Designing a minibinder against UDP-4-amino-4,6-dideoxy-N-acetyl-beta-L-altrosamine N-acetyltransferase

This site mixes nonpolar and aromatic side chains with charged and polar ones, spread over helices, strands and loops. A binder has to cover the greasy patches while finding partners for the polar groups it takes out of water. The target is UDP-4-amino-4,6-dideoxy-N-acetyl-beta-L-altrosamine N-acetyltransferase from Campylobacterales, and the binder has 90 residues. All structures and binding effects here are computed, not measured.

Target sequence: MIQLHNFTTLDVSQKELILSWRNHPTVRKWMINDNEISLEEHLHFIDLLGTKTNSCYCLVQNESQYIGVINLTHIHNNSAELGIYANPDMRGVGSVLMTALIDYASTLGISHLVANVFITNVRAQKLYQKFEFTEIRRIESNKKKMMTLERKL

Starting design: GRRAAVDLDEEFLDAAVDFVREVAEEELGEYVDDRERLRRIVRAFAEDEEFAAILAEYVERFRRGERLSRRELERRLDPFIYWLRLHLRW

Predicted structure:
Amino acid sequence: MIQLHNFTTLDVSQKELILSWRNHPTVRKWMINDNEISLEEHLHFIDLLGTKTNSCYCLVQNESQYIGVINLTHIHNNSAELGIYANPDMRGVGSVLMTALIDYASTLGISHLVANVFITNVRAQKLYQKFEFTEIRRIESNKKKMMTLERKL
Amino acid sequence: GRRAAVDLDEEFLDAAVDFVREVAEEELGEYVDDRERLRRIVRAFAEDEEFAAILAEYVERFRRGERLSRRELERRLDPFIYWLRLHLRW
Repeated sequence: MIQLHNFTTLDVSQKELILSWRNHPTVRKWMINDNEISLEEHLHFIDLLGTKTNSCYCLVQNESQYIGVINLTHIHNNSAELGIYANPDMRGVGSVLMTALIDYASTLGISHLVANVFITNVRAQKLYQKFEFTEIRRIESNKKKMMTLERKL
Repeated sequence: GRRAAVDLDEEFLDAAVDFVREVAEEELGEYVDDRERLRRIVRAFAEDEEFAAILAEYVERFRRGERLSRRELERRLDPFIYWLRLHLRW
């Protein structure tokens, strides 16, 4: 049974848990902002989420286990950008997270999803391909190479 | 080239932060009030020659009160806005 916990409803220990995942080297290295995030910055970000209408961040629980984070950002009309990162202590949860994200996006009336991924992130690219995302753009800047993929729901 | 020749790095950095914050709000619907975070983003943009040139041109126009046209945002600034979106991911 999958449960979604909006970041704005999390208790302190849950906020610390997701920060530890976000700062874990295997997760952080795939972020454009690859600096460690302080707890103060993280708590401030979550506080501001309560005033936003175009972004959703959720902690994903499967049964008794927290398995990762999903997010929908830049929600406009029926389009959004997605983000996913797994609990770094777990393997093979990407498909479960993606399924949860797509289901959640559908409940919000979203019919178009966009993903941005480093060209070197082969695992994420394979996950997107499995879920029928197709590449629409490549862009390079500051020695970083990204691709943009999209899927209609 | 040497942009530091004008010796206005702190004043330019503050203006660039204001510019980037405005673009984030207007084009991405992202409200960002953390100026230290925005300073890091501006510095990251300035490391790329193309985006440094964009900052140099548009920050000055922004300081003069110019508003950017929709077409200019979609054509000249499209890559800048796209990378800004990526920098704002949490």

Each candidate is made from the baseline, the best design so far, and compared with it. Edits are always to the binder.

1. Relative to the baseline, A44S is predicted to give an equivalent binder. Alanine and serine at this helix 2 position both just graze target Asn142, so the added hydroxyl finds no steady partner. The baseline stays.

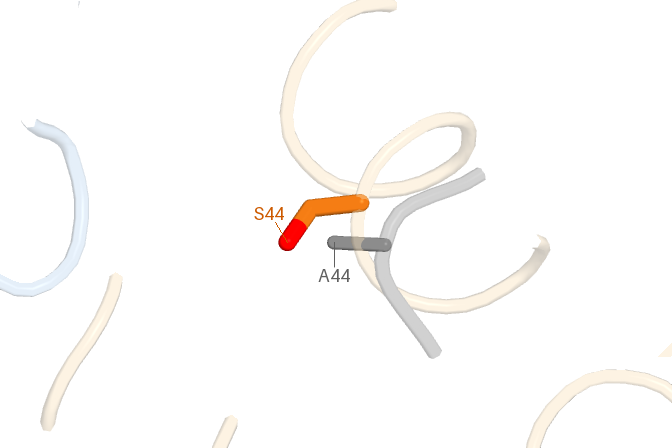
A44S, with no target residue near enough to draw; close-ups show the old side chain in gray, the new one in orange and target residues in blue. Dashes in these pictures mark polar contacts in a single prediction; the text goes by what most predictions agree on, which may be fewer bonds.

2. Introduced into the baseline, L86Y produces a large predicted loss in binding. Binder Leu86, on helix 4, rests against target Ile32, Asn116 and Met146. The candidate cannot be placed reliably on the target, possibly because a long, rigid phenol does not fit where leucine does. Leucine stays.

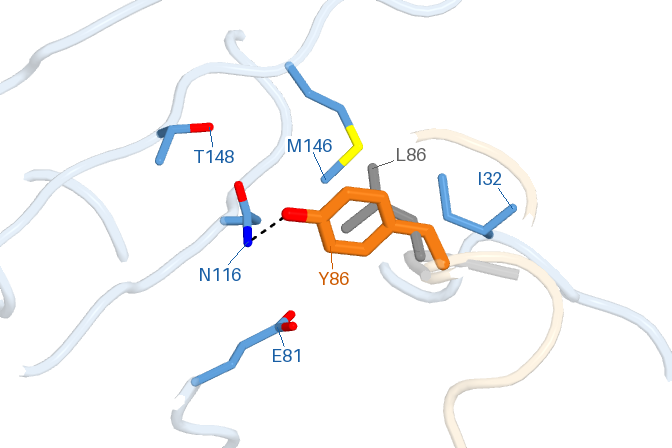
L86Y with target Ile32, Glu81, Asn116, Met146 and Thr148.

3. Were the binder to take on E30D, the expected result would be a large loss of binding. Binder Glu30, in a loop, forms a salt bridge with target Lys52 and a hydrogen bond to target His74. Aspartate only leans on the lysine, and nearby contacts rearrange. The charge is unchanged, so the shorter reach is the likely cause. The edit is dropped.

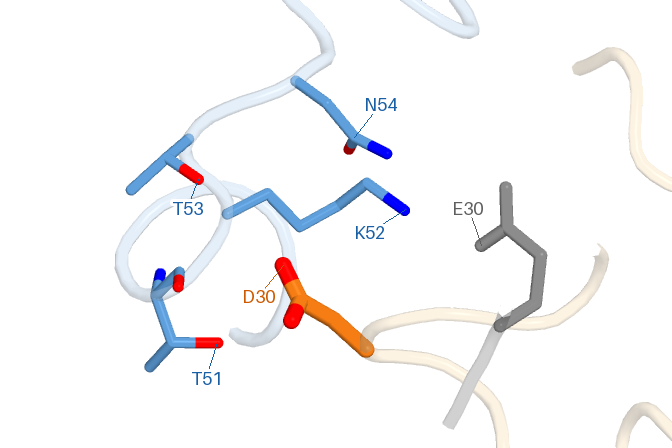
E30D, with the old binder laid onto the new pose, beside target Thr51, Lys52, Thr53 and Asn54.

4. The binder is changed by W83F. What follows is a predicted enhancement of binding. Both rings on helix 4 contact target Ile32, Ile139, Ser141, Lys144 and Met146, and phenylalanine trades target Glu140 for Asn142. Binder Pro79 now reaches target Ile139, and binder Tyr82 reaches target Met146, suggesting that the smaller ring lets the helix settle against this nonpolar patch. W83F joins the baseline.

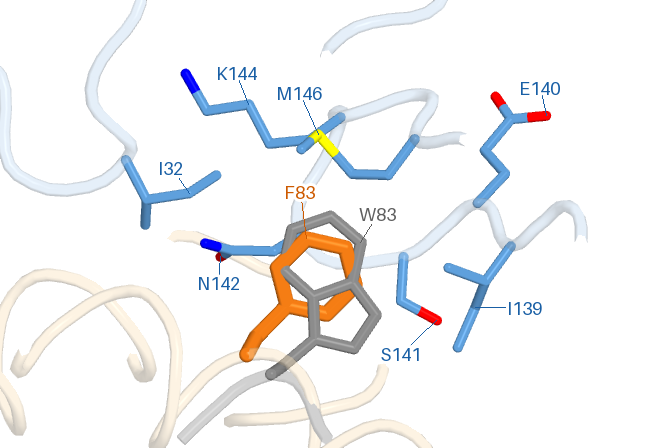
W83F with target Ile32, Ile139, Glu140, Ser141, Asn142, Lys144 and Met146.

5. As for the A44S candidate on this baseline, it is predicted to bind about the same. Alanine brushes target Asn142, while serine holds no lasting contact, so little is at stake. Alanine stays.

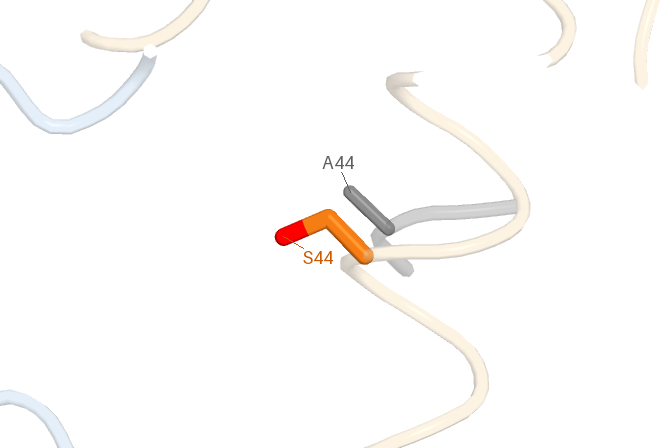
A44S, with no target residue close enough to be shown.

6. Relative to the baseline, L28V, F45S and D48E make a much poorer predicted binder. Binder Leu28 (helix 1) and Phe45 (helix 2) only skim the target, while binder Asp48, in a loop, hydrogen-bonds to the backbone of target Asn142. No dependable bound structure emerges. Shrinking nonpolar side chains may disturb the binder's own fold, but no edit is isolated, and none is kept.

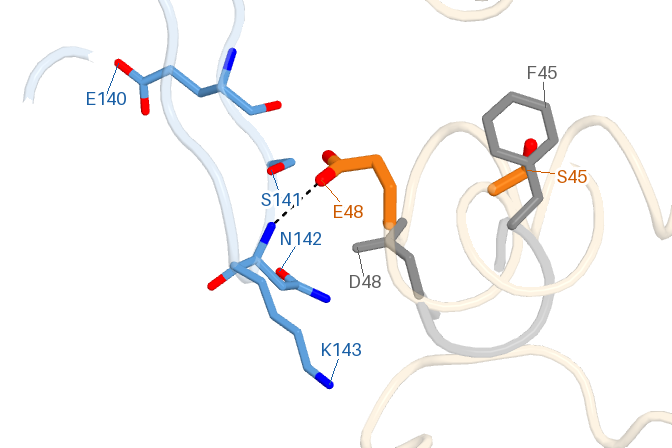
D48E and F45S with target Glu140, Ser141, Asn142 and Lys143.

7. Introduced into the baseline, Y82F, F83Y and R85H produce a modelled loss in binding. All lie on helix 4. Binder Phe82 lacks the hydroxyl that bonded to target Asn116 and Thr148, and binder His85 reduces a salt bridge with target Glu81 to a hydrogen bond. Binder Tyr83 adds bonds to the backbone of target Ile139 and Lys144. The polar losses plausibly outweigh that gain, and the baseline stays.

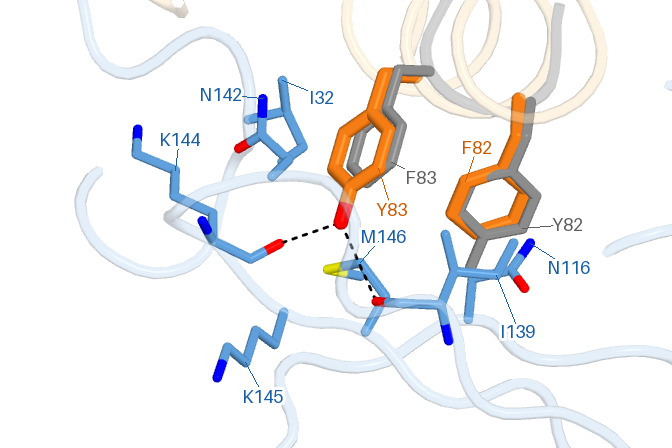
F83Y and Y82F with target Ile32, Asn116, Ile139, Asn142, Lys144 and Met146.

8. Were the binder to take on D33N, D48E and F51Y, the predicted result would be a large loss of binding. In the baseline, binder Asp33 bonds from a loop to target His44, while binder Asp48 and Phe51 (helix 3) hold the target loop around Asn142. The candidate has no trustworthy placement, so contacts cannot say which edit is responsible. All are dropped.

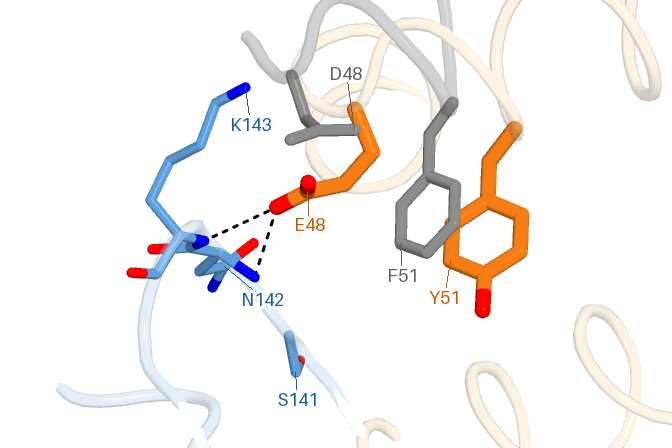
D48E and F51Y with target Ser141, Asn142 and Lys143.

9. The binder is changed by W90H, and stronger computed binding follows. At the binder's C-terminus, histidine keeps tryptophan's packing against target Ile37, His42, Phe45 and Tyr57, and its hydrogen bond to target His42. It no longer touches target Glu41, which gains a salt bridge with binder Arg37. A compact polar ring may suit this pocket and its acidic neighbor better. W90H is carried forward.

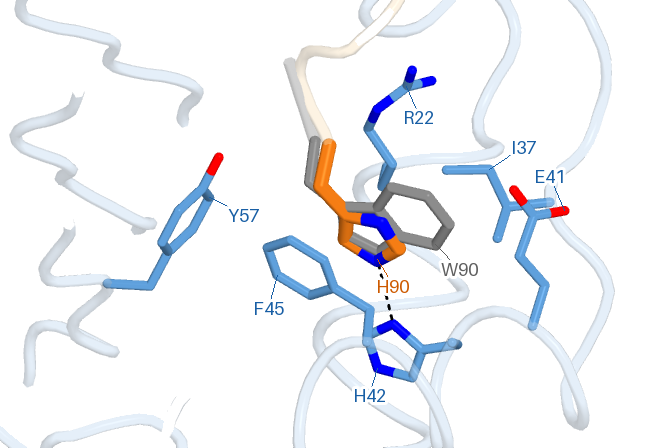
W90H with target Arg22, Ile37, Glu41, His42, Phe45 and Tyr57.

10. As for the candidate with L28I, R40H and E47L, it is expected to bind far worse. Binder Arg40, on helix 2, pairs with target Glu41, whereas the shorter, mostly neutral histidine makes no steady contact. Binder Ile28 rests on target His74, and binder Leu47 hardly reaches the target. The lost salt bridge is a reasonable suspect, though it is not tested alone. The baseline stays.

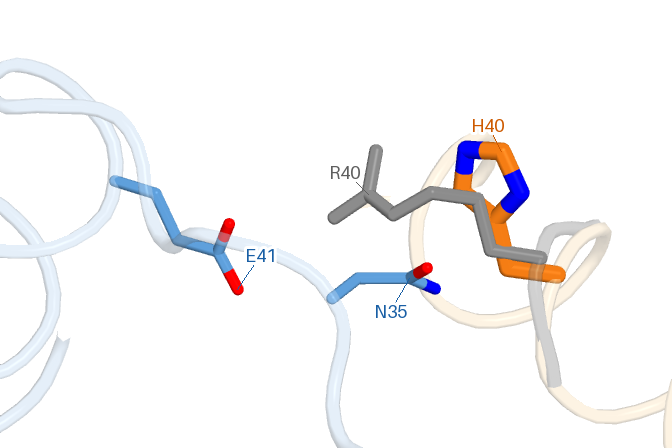
R40H with target Asn35 and Glu41.

11. Relative to the baseline, R89W makes a poorer predicted binder. Binder Arg89, in the terminal loop, bonds to target Asn71 and Thr73 and forms a salt bridge with target Glu81. Tryptophan keeps only the asparagine bond and adds packing against target Met31 and Gly83, which apparently does not repay the lost charge pairing. Arginine stays.

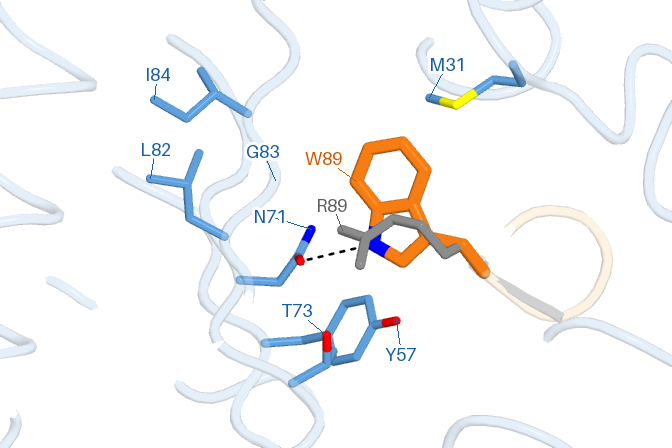
R89W with target Met31, Tyr57, Asn71, Thr73 and Gly83.

12. Introduced into the baseline, F51S produces a large computed loss in binding. Binder Phe51 covers target Ser141, and serine gives up that contact. Binder Asp48 also loses its bonds to target Ser141 and Asn142, so the ring may brace the neighboring polar contacts. The edit is dropped.

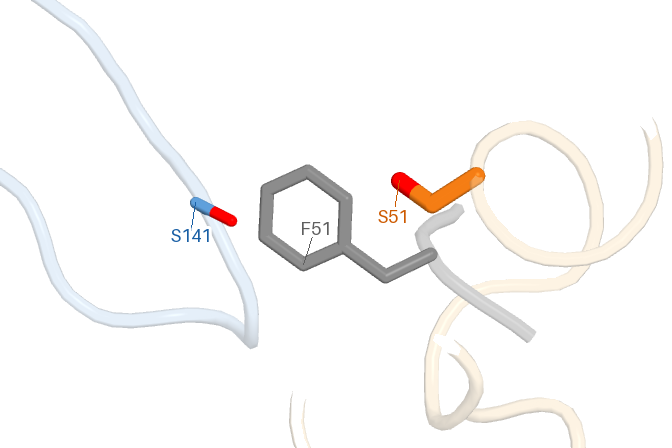
F51S with target Ser141.

13. Were the binder to take on H90Y, the predicted result would be a large loss of binding. Tyrosine keeps histidine's partners and adds packing against target Arg22, but the bridge from binder Arg37 to target Glu41 disappears. The longer ring may fit less comfortably, although the contacts do not fully explain so large a drop. Histidine stays.

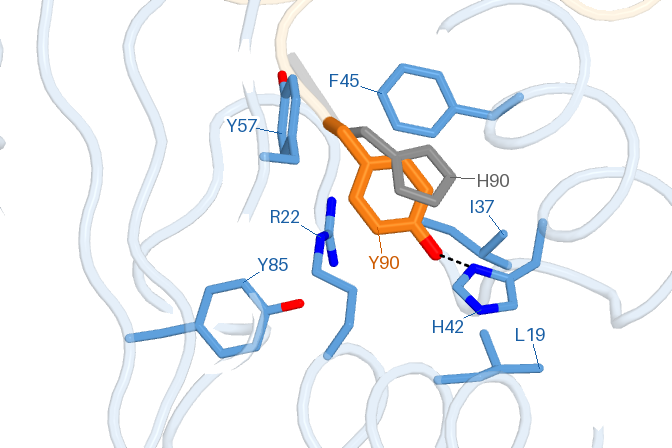
H90Y with target Arg22, Ile37, His42, Phe45 and Tyr57.

14. The binder is changed by D48E, with no net effect on predicted binding. Glutamate preserves the bonds to target Ser141 and the backbone of target Asn142 and Lys143, and adds a salt bridge with target Lys144. The cost of ordering a more flexible side chain may cancel that gain. Aspartate stays.

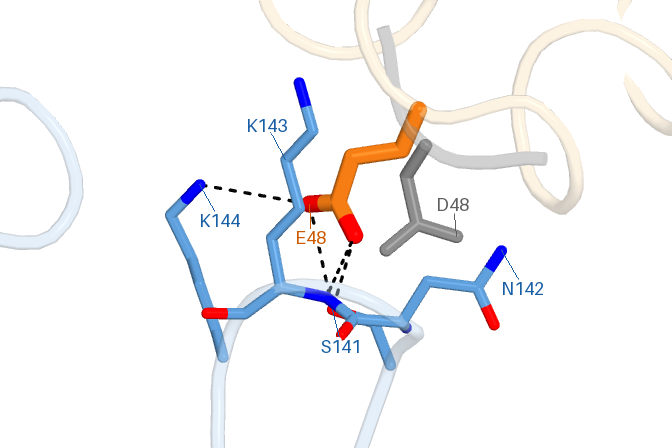
D48E with target Ser141, Asn142, Lys143 and Lys144.

15. As for the candidate with A44S, P79V and H87Y, it is predicted to bind better. Binder Ser44 now bonds to target Asn35. On helix 4, binder Val79 keeps proline's contact with target Ile139, while binder Tyr87 retains target Ile32 and adds packing and a backbone hydrogen bond with target Asn33. A44S alone is neutral on earlier baselines, which hints at the other edits or the combination, but none can be credited separately. All three join the baseline.

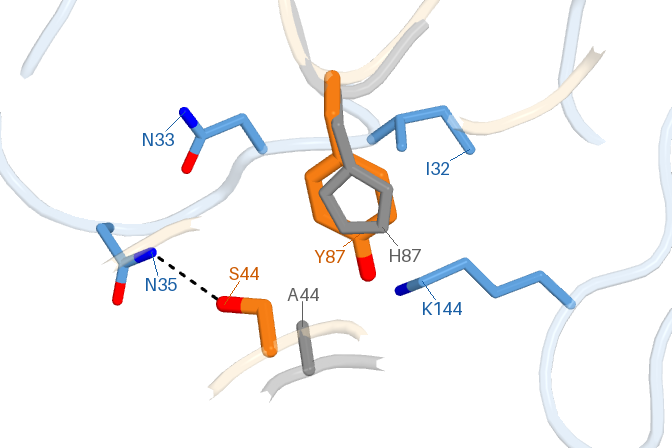
H87Y and A44S with target Ile32, Asn33, Asn35 and Lys144.

16. Relative to the baseline, D78E makes an equivalent binder in the prediction. Binder Asp78, on helix 4, has no steady partner here, and the longer glutamate reaches target Arg137. The resulting salt bridge may be worth little because water competes for both charges. The baseline stays.

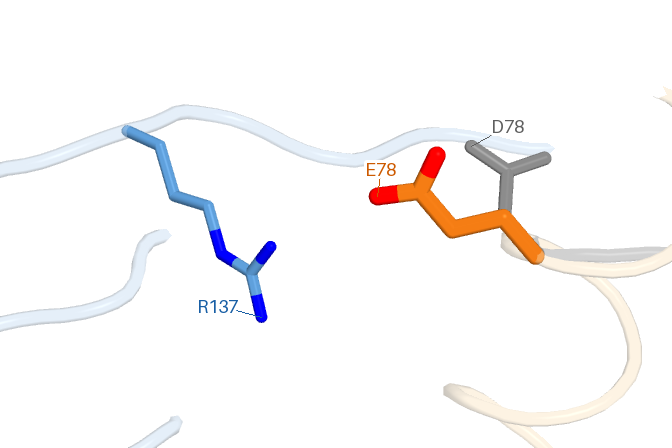
D78E with target Arg137.

17. Introduced into the baseline, F83Y produces no net change in modelled binding. The ring still lies against target Ile32, Lys144 and Met146, and gains a bond to that lysine's backbone. Bonds around target Ser141 and Asn142 are reshuffled, with gains and losses that seem to balance. This suggests that the loss in candidate 7 owes more to the other edits there. Phenylalanine stays.

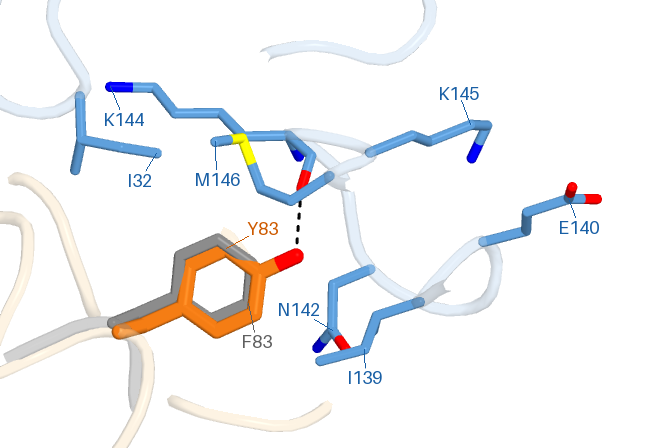
F83Y with target Ile32, Ile139, Glu140, Asn142, Lys144 and Met146.

18. Were the binder to take on D33K, Y87H and H90Y, the expected result would be a large loss of binding. Binder Lys33 loses aspartate's bond to target His44, binder His87 lets go of target Asn33, and binder Glu30 loses its polar links to target Lys52 and His74. Binder Tyr90 keeps histidine's contacts, yet that edit alone is costly in candidate 13, so the other edits' share is unclear. None is kept.

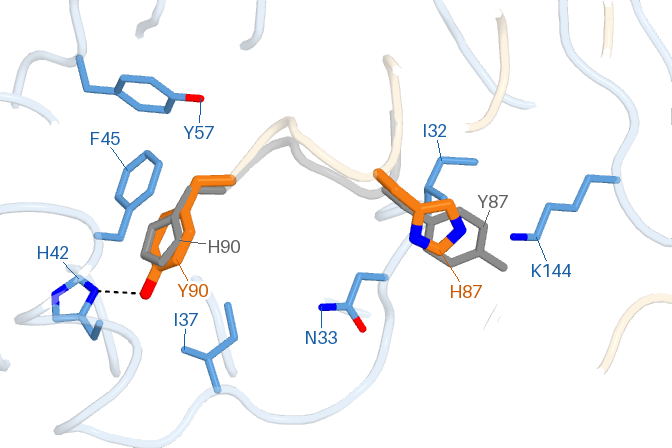
H90Y and Y87H with target Ile32, Asn33, Ile37, His42, Phe45 and Tyr57.

The best design is candidate 15, which carries A44S, P79V, W83F, H87Y and W90H. It is predicted to bind far better than the starting design, and its interface is modelled with confidence.

Final design: GRRAAVDLDEEFLDAAVDFVREVAEEELGEYVDDRERLRRIVRSFAEDEEFAAILAEYVERFRRGERLSRRELERRLDVFIYFLRLYLRH

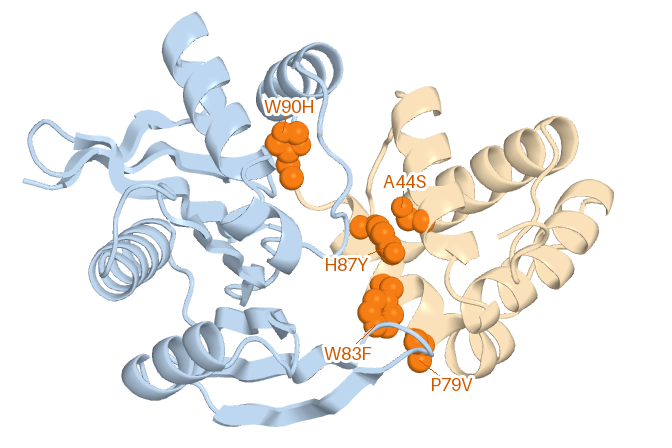
The whole final complex, with the target in pale blue, the binder in pale orange and side chains that differ from the start as orange spheres.

The predictions favor an interface carried by the binder's helix 4 and tail. Against target Ile32 and Met146, they prefer phenylalanine or tyrosine at binder position 83 to tryptophan, with leucine nearby at 86. They favor compact histidine at binder position 90, beside target His42 and Phe45, and arginine at 89, facing target Glu81. Binder Val79, Tyr82, Arg85 and Tyr87 are supported only by combined edits.

Elsewhere, the predictions favor the reach of binder Glu30 toward target Lys52 and His74, the ring of binder Phe51 on target Ser141, and either acid at binder position 48. Binder Asp33 and Arg40 look worth keeping, again on combined evidence. They disfavor tyrosine at binder positions 86 and 90, a shorter acid at 30, serine at 51 and tryptophan at 89, and they show no benefit from the extra salt bridges made at 48 and 78.